# Reading an antibody interface on a basic, aromatic strand-and-loop surface

The target is a cytosolic protein from Planococcaceae, or possibly one domain of it. Every structure and every verdict on binding here comes from a structure prediction model; nothing has been measured at the bench.

Target sequence: MKLINWSYAKRYNIKATFDEFPHVVVLFRQIGGYYFIYSMKGLTPEHVPGRREYVQMEYLLNKELGQLDAYLRRKSR

The chemical problem is a mixed surface. Two loops, one holding Arg11 and Tyr12 and the other Gly32 and Gly33, sit among strands that carry Tyr8, Lys10, Arg29, Ile31, Phe36 and Tyr38. A binder has to answer concentrated positive charge and also cover greasy, aromatic patches right beside it.

The binder is an antibody Fv, with a heavy chain (HC) and a light chain (LC), each numbered sequentially from its first residue.

Starting design: VH: EVQLQQFGAELVKPGASVKISCKASGYNLTNLEIDWVKQSHGKSLEWIGDIDFKFGNTVYNQKFKGKATLTVDKSSSTAYMELRSLTSEDTAIYYCARYKDGALDHWGQGTSVTVSS VL: DIVMTQSPSSLSVSAGEKVTMSCKSSQSLLVEQIDYNFLAWYQQKPGQPPKLLISGASTRQSGVPDRFTGSGSGTDFTLTISSVQAEDLAVYYCQNDDPDGITFGAGTKLELK

Computed backbone of the complex, before any changes:
Amino acid sequence: MKLINWSYAKRYNIKATFDEFPHVVVLFRQIGGYYFIYSMKGLTPEHVPGRREYVQMEYLLNKELGQLDAYLRRKSR
Amino acid sequence: EVQLQQFGAELVKPGASVKISCKASGYNLTNLEIDWVKQSHGKSLEWIGDIDFKFGNTVYNQKFKGKATLTVDKSSSTAYMELRSLTSEDTAIYYCARYKDGALDHWGQGTSVTVSS
Amino acid sequence: DIVMTQSPSSLSVSAGEKVTMSCKSSQSLLVEQIDYNFLAWYQQKPGQPPKLLISGASTRQSGVPDRFTGSGSGTDFTLTISSVQAEDLAVYYCQNDDPDGITFGAGTKLELK
């Protein structure tokens, strides 16, 4: 999986696209020094990211923005 | 640690404009995001909008579009809010605050704006 | 628009008593992916700016006494003061954070009998 494009939206949110889901716009929000996926637009029923792809998207974006250390130290419940 | 400095009072006439400042000091100000909050005497808090220092991008509460204009000066680490066409309804204390992780964790002392006829 | 409803509007209690106040949002503030509620609590004493007490519904800010506890998730949130002190006389506000902006509740005023 490759990150194709990203840009800043309002309030430091991020819009991004990924090669495996080219018509999906992924919206990220910032928390605790890293970015998490807040929403996705353009999903189709036959091609929905699984947990692995979800984590890959977050990994790639946080690496690109220099927040990988904060991302890898995150804890989710 | 971030500190926000506001100056205490502005007395202005109806129909005039006022520009109030919020000077930031401390560490790592390049990604600073400042929110502005109105409080009329004895009333609740109203969010006006926010601005980021890096890009100057703004979001406004719809109620304050056309009333408030938010700007930043990166070289002085200062955020500004201009209120135009002042009326008695604009008489309030105006706070600036730092946004982080869904909350406003540092607040200025507020600027009291009084609009007198 | 998200509506924040605080209750009661005021409380009158004796020092040392337990106080509980409610904040309800018209929409869920929980982001399930990170198990995080975009909900904050503020204390405002007379003549002072608001002070952040609680972020993420339950996380106390540095320097906030242990007697302050935030709880709840989704749409229903509670601020509890386990043993009220004279210095806790204030108005308490809840706040949501949404990508389109911030909304505050109307506040709960805490008074001593």

In the starting model, HC Asp50 forms a salt bridge with the target's Arg11, and LC Asp97 pairs with both Arg11 and Arg29. HC Asp101 contacts Ile31 and hydrogen-bonds to the backbone of Gly32. On the greasy side, LC Val31, Ile34, Tyr36 and Phe38 cover Ile31, Phe36 and their neighbors. This is the first working design, and each trial is compared with whatever holds that title at the time.

## Trial 1: HC V59I

When HC V59I is introduced into the working design, predicted binding to the target holds steady, so Val59 stays. This position is in the second heavy-chain CDR loop (CDR-H2), where Val59 lies against the target's Lys10 and Arg11. Ile59 touches the same two residues. The model also adds a backbone hydrogen bond from HC Leu32 to Tyr12 and a salt bridge from HC Asp35 to Arg11, without a predicted gain. Val and Ile are both greasy and differ little in size, which probably explains the small effect.

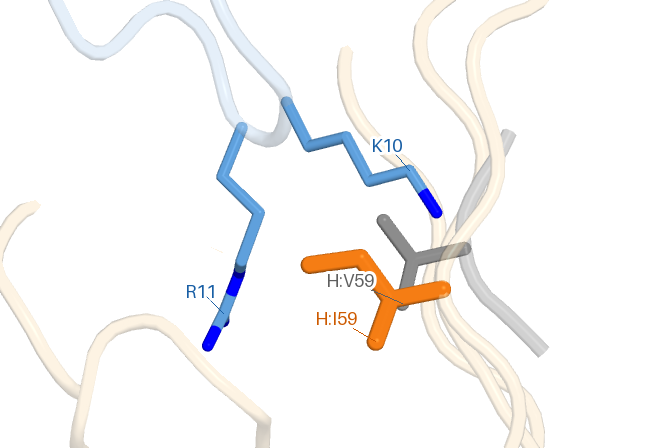
HC V59I beside the target's Lys10 and Arg11, with the old side chain in gray, the new one in orange and the target's residues in blue. Only one of the repeated predictions is pictured each time, with dashes for its possible hydrogen bonds; the discussion ignores those that don't recur across predictions.

## Trial 2: HC F53I

It is HC F53I that is being evaluated, and the resulting binder is predicted to be as tight a binder of the target as the working design, which is left unchanged. Phe53 is also in CDR-H2, but it only grazes the target's Tyr12, and Ile53 does the same. An aromatic ring has little to offer where there is so little contact, so its loss plausibly costs nothing.

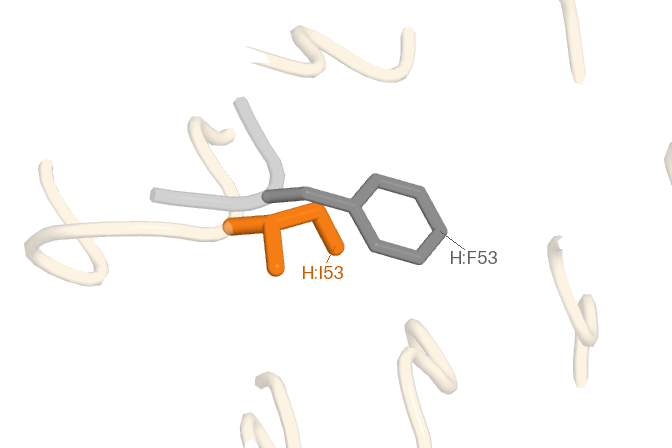
HC F53I in close-up, with no target residue near enough to be drawn.

## Trial 3: HC D101G + LC G101S

With HC D101G + LC G101S, the binder appears, in the model, to bind the target far less tightly, and neither edit is kept. HC Asp101, in CDR-H3, starts out against the target's Ile31, with its side chain hydrogen-bonded to the backbone of Gly32. Gly101 has no side chain to do either job. LC Gly101, in CDR-L3, makes only slight contact with Arg11. The model finds no reliable pose for the variant, so its new contacts can't be read. Losing the Asp is the likelier cause, but the pair was never separated.

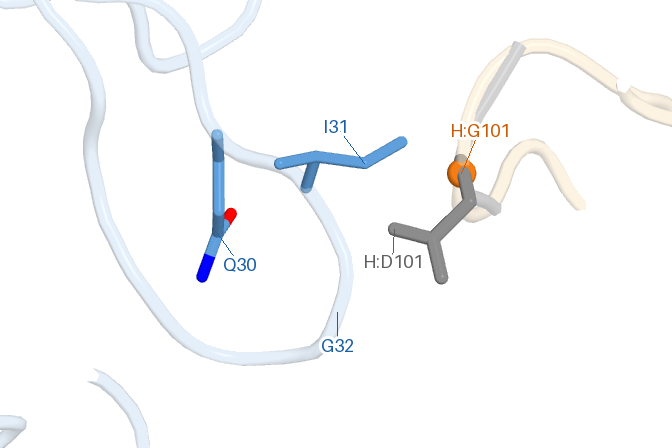
HC D101G near the target's Gln30, Ile31 and Gly32, with the variant laid onto the earlier design's pose.

## Trial 4: HC K54R + LC D35G

So here's the deal with the HC K54R + LC D35G variant: it is predicted to bind the target about the same, and the working design stands. HC Lys54, in CDR-H2, rests on the target's Tyr12. Arg54 does too, and adds a backbone hydrogen bond to it, as does HC Leu32. LC Asp35, in CDR-L1, has no steady contact with the target, and neither does Gly35. The first edit swaps one long, positive side chain for another, so a small effect seems reasonable.

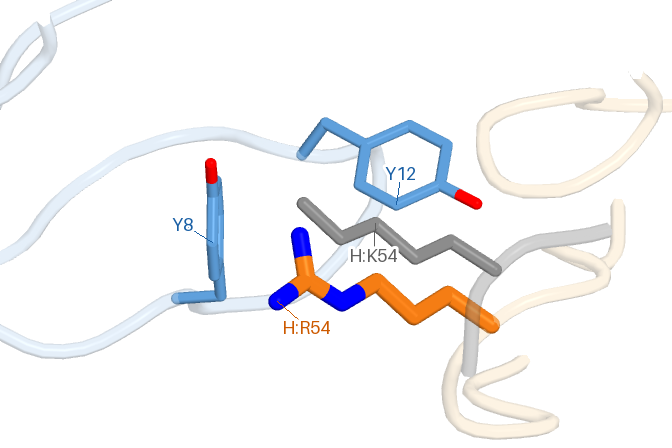
HC K54R beside the target's Tyr8 and Tyr12.

## Trial 5: LC I34F + LC D97Y

When LC I34F + LC D97Y is introduced into the working design, predicted binding to the target declines sharply, and both edits are dropped. Ile34, in CDR-L1, sits against the target's Phe36. Asp97, in CDR-L3, forms salt bridges with Arg11 and Arg29. Tyr97 carries no negative charge to replace those pairings, which is a plausible reason for much of the loss. The bulkier Phe34 may contribute as well. With no dependable pose for the variant, the two effects can't be told apart.

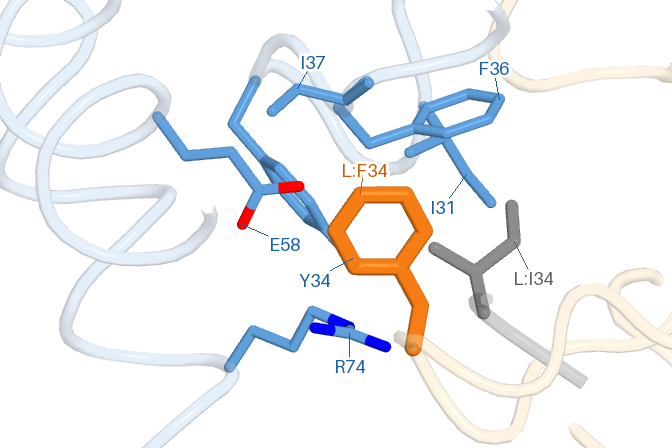
LC I34F among the target's Ile31, Tyr34, Phe36, Ile37, Glu58 and Arg74.

## Trial 6: LC Y36R

It is LC Y36R that is being evaluated, and the resulting binder is predicted to be a much looser binder of the target than the working design, which keeps its Tyr. In CDR-L1, Tyr36 lays its ring on the target's Ile31. Arg36 gives up that aromatic surface and puts a charge next to a greasy residue, a poor exchange by simple polarity. The model doesn't settle on a pose, so where the Arg ends up is unknown.

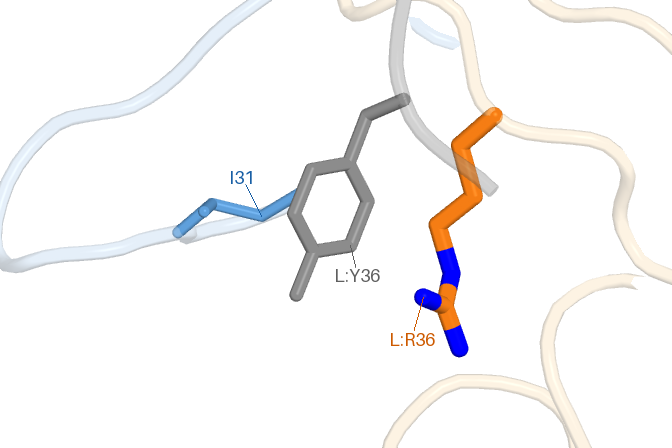
LC Y36R beside the target's Ile31.

## Trial 7: HC Y99F + LC Y36I

With HC Y99F + LC Y36I, the binder appears, by prediction, to bind the target less tightly, so both tyrosines remain. HC Tyr99, in CDR-H3, lies on the target's Arg11; Phe99 keeps the ring but loses the hydroxyl. LC Ile36 is greasy enough for Ile31 but isn't aromatic. Taken with the previous trial, this suggests that the ring at LC 36 matters. That remains an inference, since two edits came together and the variant again lacks a trustworthy pose.

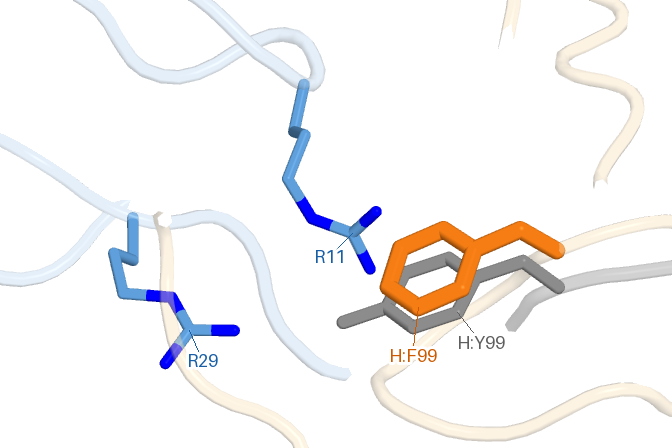
HC Y99F near the target's Arg11 and Arg29.

## Trial 8: LC I34M

So here's the deal with the LC I34M variant: it is predicted to bind the target about the same, and Ile34 is retained. Ile34 covers the target's Phe36. Met34 still does, and also reaches Tyr34. Elsewhere, LC Phe38 picks up Tyr38, and LC Asp97 gains a backbone hydrogen bond to Arg29. Met is another uncharged, greasy side chain, so the patch keeps its character, though the extra contacts bring no predicted benefit.

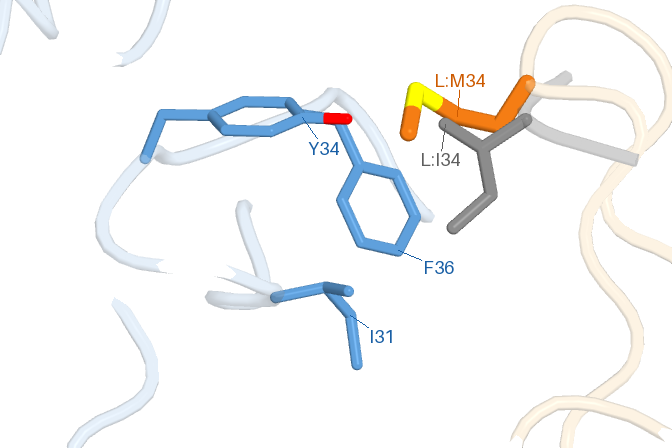
LC I34M beside the target's Ile31, Tyr34 and Phe36.

## Trial 9: LC Q33S

When LC Q33S is introduced into the working design, predicted binding to the target improves, and Ser33 is carried forward. Gln33, in CDR-L1, lightly brushes the target's Ile37, Tyr38 and Tyr54. Ser33 is just as peripheral, brushing Phe36, Ile37 and Tyr54. A shorter polar side chain may simply sit more easily at this edge, but the contacts barely change and don't really account for the gain.

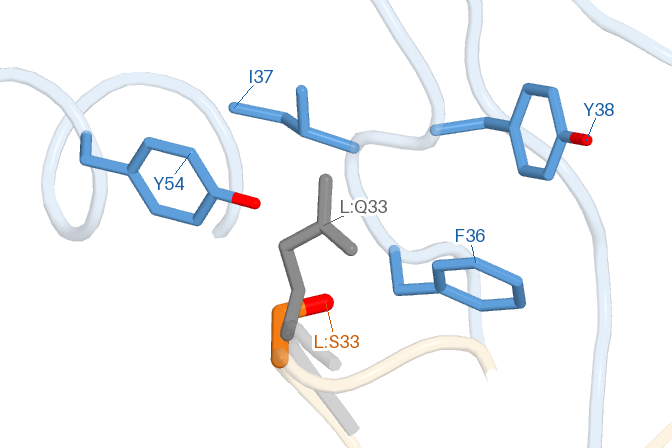
LC Q33S near the target's Phe36, Ile37, Tyr38 and Tyr54.

## Trial 10: HC D35E + LC V31W

It is HC D35E + LC V31W that is being evaluated, and the resulting binder is predicted to be a far looser binder of the target than the working design, which goes on without them. HC Asp35, in CDR-H1, is modelled here just touching the target's Arg11. Glu35 keeps the charge on a longer side chain. LC Val31, in CDR-L1, fits against Phe36 and Tyr38, and Trp31 is very much larger. Added size in either place could be the trouble, but there is no firm pose to show which.

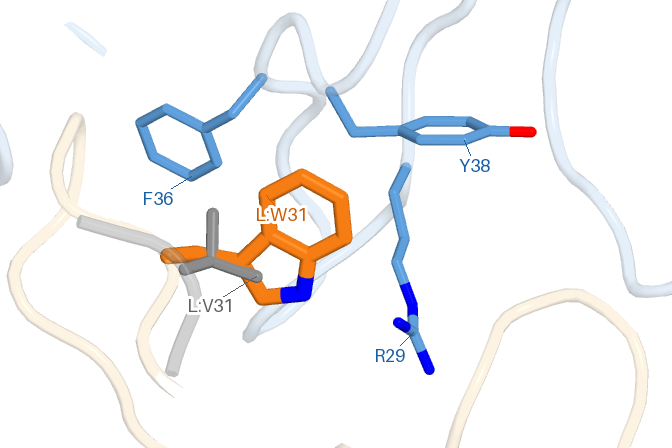
LC V31W beside the target's Arg29, Phe36 and Tyr38.

## Trial 11: HC N31R

With HC N31R, the binder appears, in the model, to bind the target just as tightly, and Asn31 stays. In CDR-H1, Asn31 makes only glancing contact with the target's Tyr12. Arg31 forms a hydrogen bond to Tyr35, and HC Leu32 gains a backbone hydrogen bond to Tyr12. One possible reading is that another positive charge near a basic site offsets what the new bonds offer.

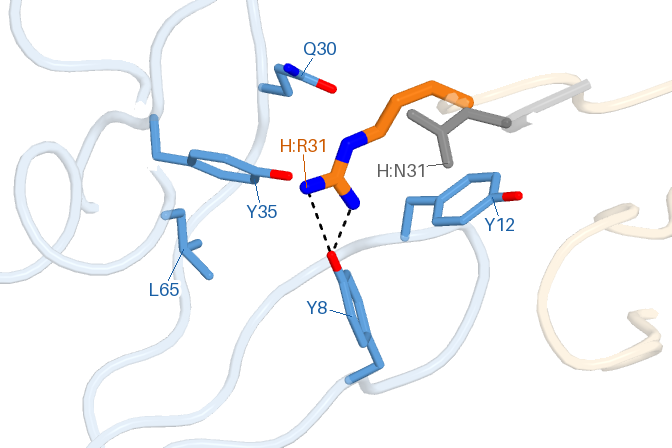
HC N31R near the target's Tyr8, Tyr12, Gln30, Tyr35 and Leu65.

## Trial 12: HC E33G + HC V59Y

So here's the deal with the HC E33G + HC V59Y variant: it is predicted to bind the target better, and both edits join the working design. Glu33, in CDR-H1, contacts the target's Arg11 and Tyr12 and forms a salt bridge with Arg11. Gly33 gives that up and only skims Tyr12. At 59, Tyr covers Lys10 and Arg11 as Val did, but with an aromatic, partly polar side chain that may suit these cations better. Around them, HC Asp35 gains a hydrogen bond to Tyr12, HC Trp47 reaches Arg11, and HC Asp50 shifts its packing from Arg11 to Tyr12. The credit can't be divided between the two edits.

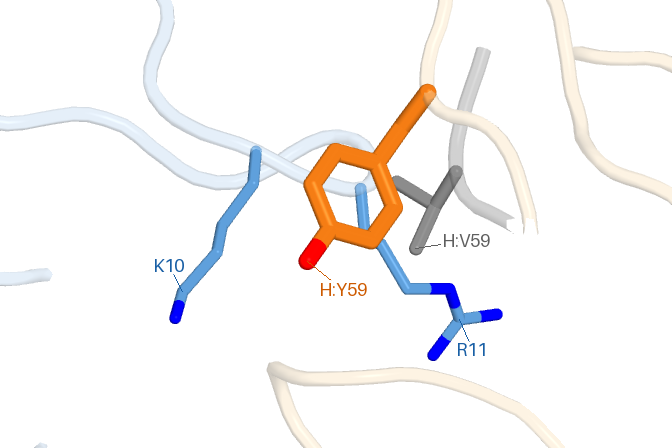
HC V59Y beside the target's Lys10 and Arg11.

## Trial 13: HC D35H + LC D35S

When HC D35H + LC D35S is introduced into the working design, predicted binding to the target declines sharply, and both Asp residues are kept. HC Asp35 now holds a salt bridge with the target's Arg11 and a hydrogen bond to Tyr12. His35 has neither and only brushes the two residues. LC residue 35 has no steady target contact before or after. The lost negative charge on the heavy chain is therefore the likelier cause, though the edits weren't tested apart.

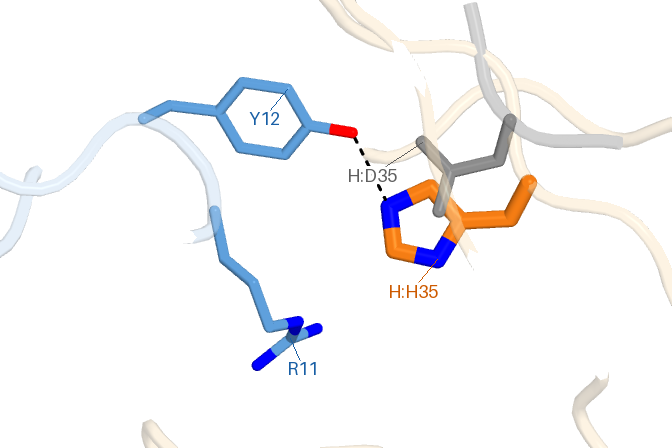
HC D35H beside the target's Arg11 and Tyr12.

## Trial 14: LC D100Y

It is LC D100Y that is being evaluated, and the resulting binder is predicted to be a far looser binder of the target than the working design, so Asp100 remains. In CDR-L3, Asp100 forms a salt bridge with the target's Lys10. Tyr100 still lies against Lys10, but without a negative charge to pair with it. Contact alone seems a poor substitute for charge here.

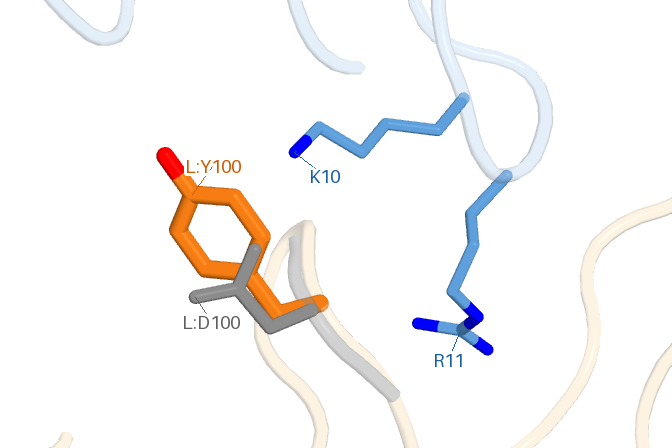
LC D100Y beside the target's Lys10 and Arg11.

## Trial 15: HC G33A

With HC G33A, the binder appears, by prediction, to bind the target less tightly, and Gly33 is retained. Gly33 skims the target's Tyr12, while Ala33 makes fuller contact with it, and LC Pro99 also reaches Leu27. On paper that is more interface, so the listed contacts don't explain the loss.

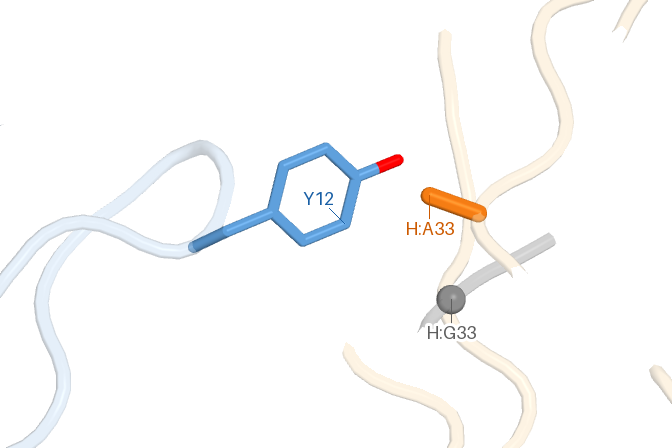
HC G33A beside the target's Tyr12.

## Trial 16: LC I102T

So here's the deal with the LC I102T variant: it is predicted to bind the target better, and Thr102 is adopted. In CDR-L3, Ile102 only grazes the target's Arg11, whereas Thr102 rests properly against it. HC Asp50 and HC Tyr99 also pack on Arg11, and LC Pro99 reaches Leu27. In exchange, HC Trp47 loses its contact with Arg11, and LC Asp98 its backbone hydrogen bond there. A small polar side chain plausibly suits a charged neighbor better than a greasy one.

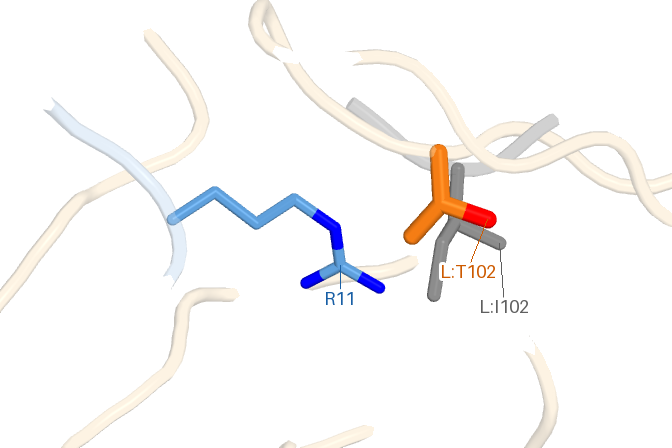
LC I102T beside the target's Arg11.

## The final design

The last working design is the overall best, predicted to bind far better than the start. It carries four edits: LC Q33S, HC E33G, HC V59Y and LC I102T.

Final design: VH: EVQLQQFGAELVKPGASVKISCKASGYNLTNLGIDWVKQSHGKSLEWIGDIDFKFGNTYYNQKFKGKATLTVDKSSSTAYMELRSLTSEDTAIYYCARYKDGALDHWGQGTSVTVSS VL: DIVMTQSPSSLSVSAGEKVTMSCKSSQSLLVESIDYNFLAWYQQKPGQPPKLLISGASTRQSGVPDRFTGSGSGTDFTLTISSVQAEDLAVYYCQNDDPDGTTFGAGTKLELK

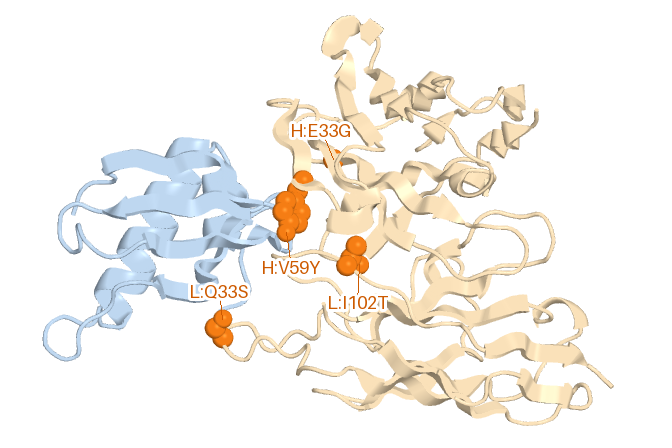
The whole final complex, with the target in pale blue, the binder in pale orange and the side chains that differ from the start as orange spheres.

## What this target wants from a binder

The predictions favor negative charge placed around the target's basic residues. HC Asp35, HC Asp50 and LC Asp97 all pair with Arg11, LC Asp97 also pairs with Arg29, and LC Asp100 pairs with Lys10. The case is cleanest at LC 100, where a single edit to Tyr is costly. At HC 35 and LC 97 the losses came with a second edit, and HC Asp50 was never changed. Charge may not be enough either: the variant with Glu at HC 35 also did badly, though it carried a Trp at LC 31.

Beside Ile31 and Phe36, the predictions favor greasy and aromatic side chains. LC 36 wants its Tyr, with Arg clearly poor and Ile doubtful. LC 34 accepts Ile or Met; Phe is suspect but was never tried alone. HC Asp101, which reaches Ile31 and the Gly32 backbone, looks worth keeping.

Around Arg11 and Tyr12, small differences count. Gly is favored over Ala at HC 33, and Thr over Ile at LC 102. Tyr at HC 59 looks promising, but it arrived together with Gly33. Ser at LC 33 helps for reasons the contacts don't show.

Conservative edits at HC 53 and HC 54 change little, and neither does Arg at HC 31. Above all, avoid removing an acid that faces Arg11, Arg29 or Lys10, and don't count extra contacts as a gain in themselves: several trials added them with no predicted benefit.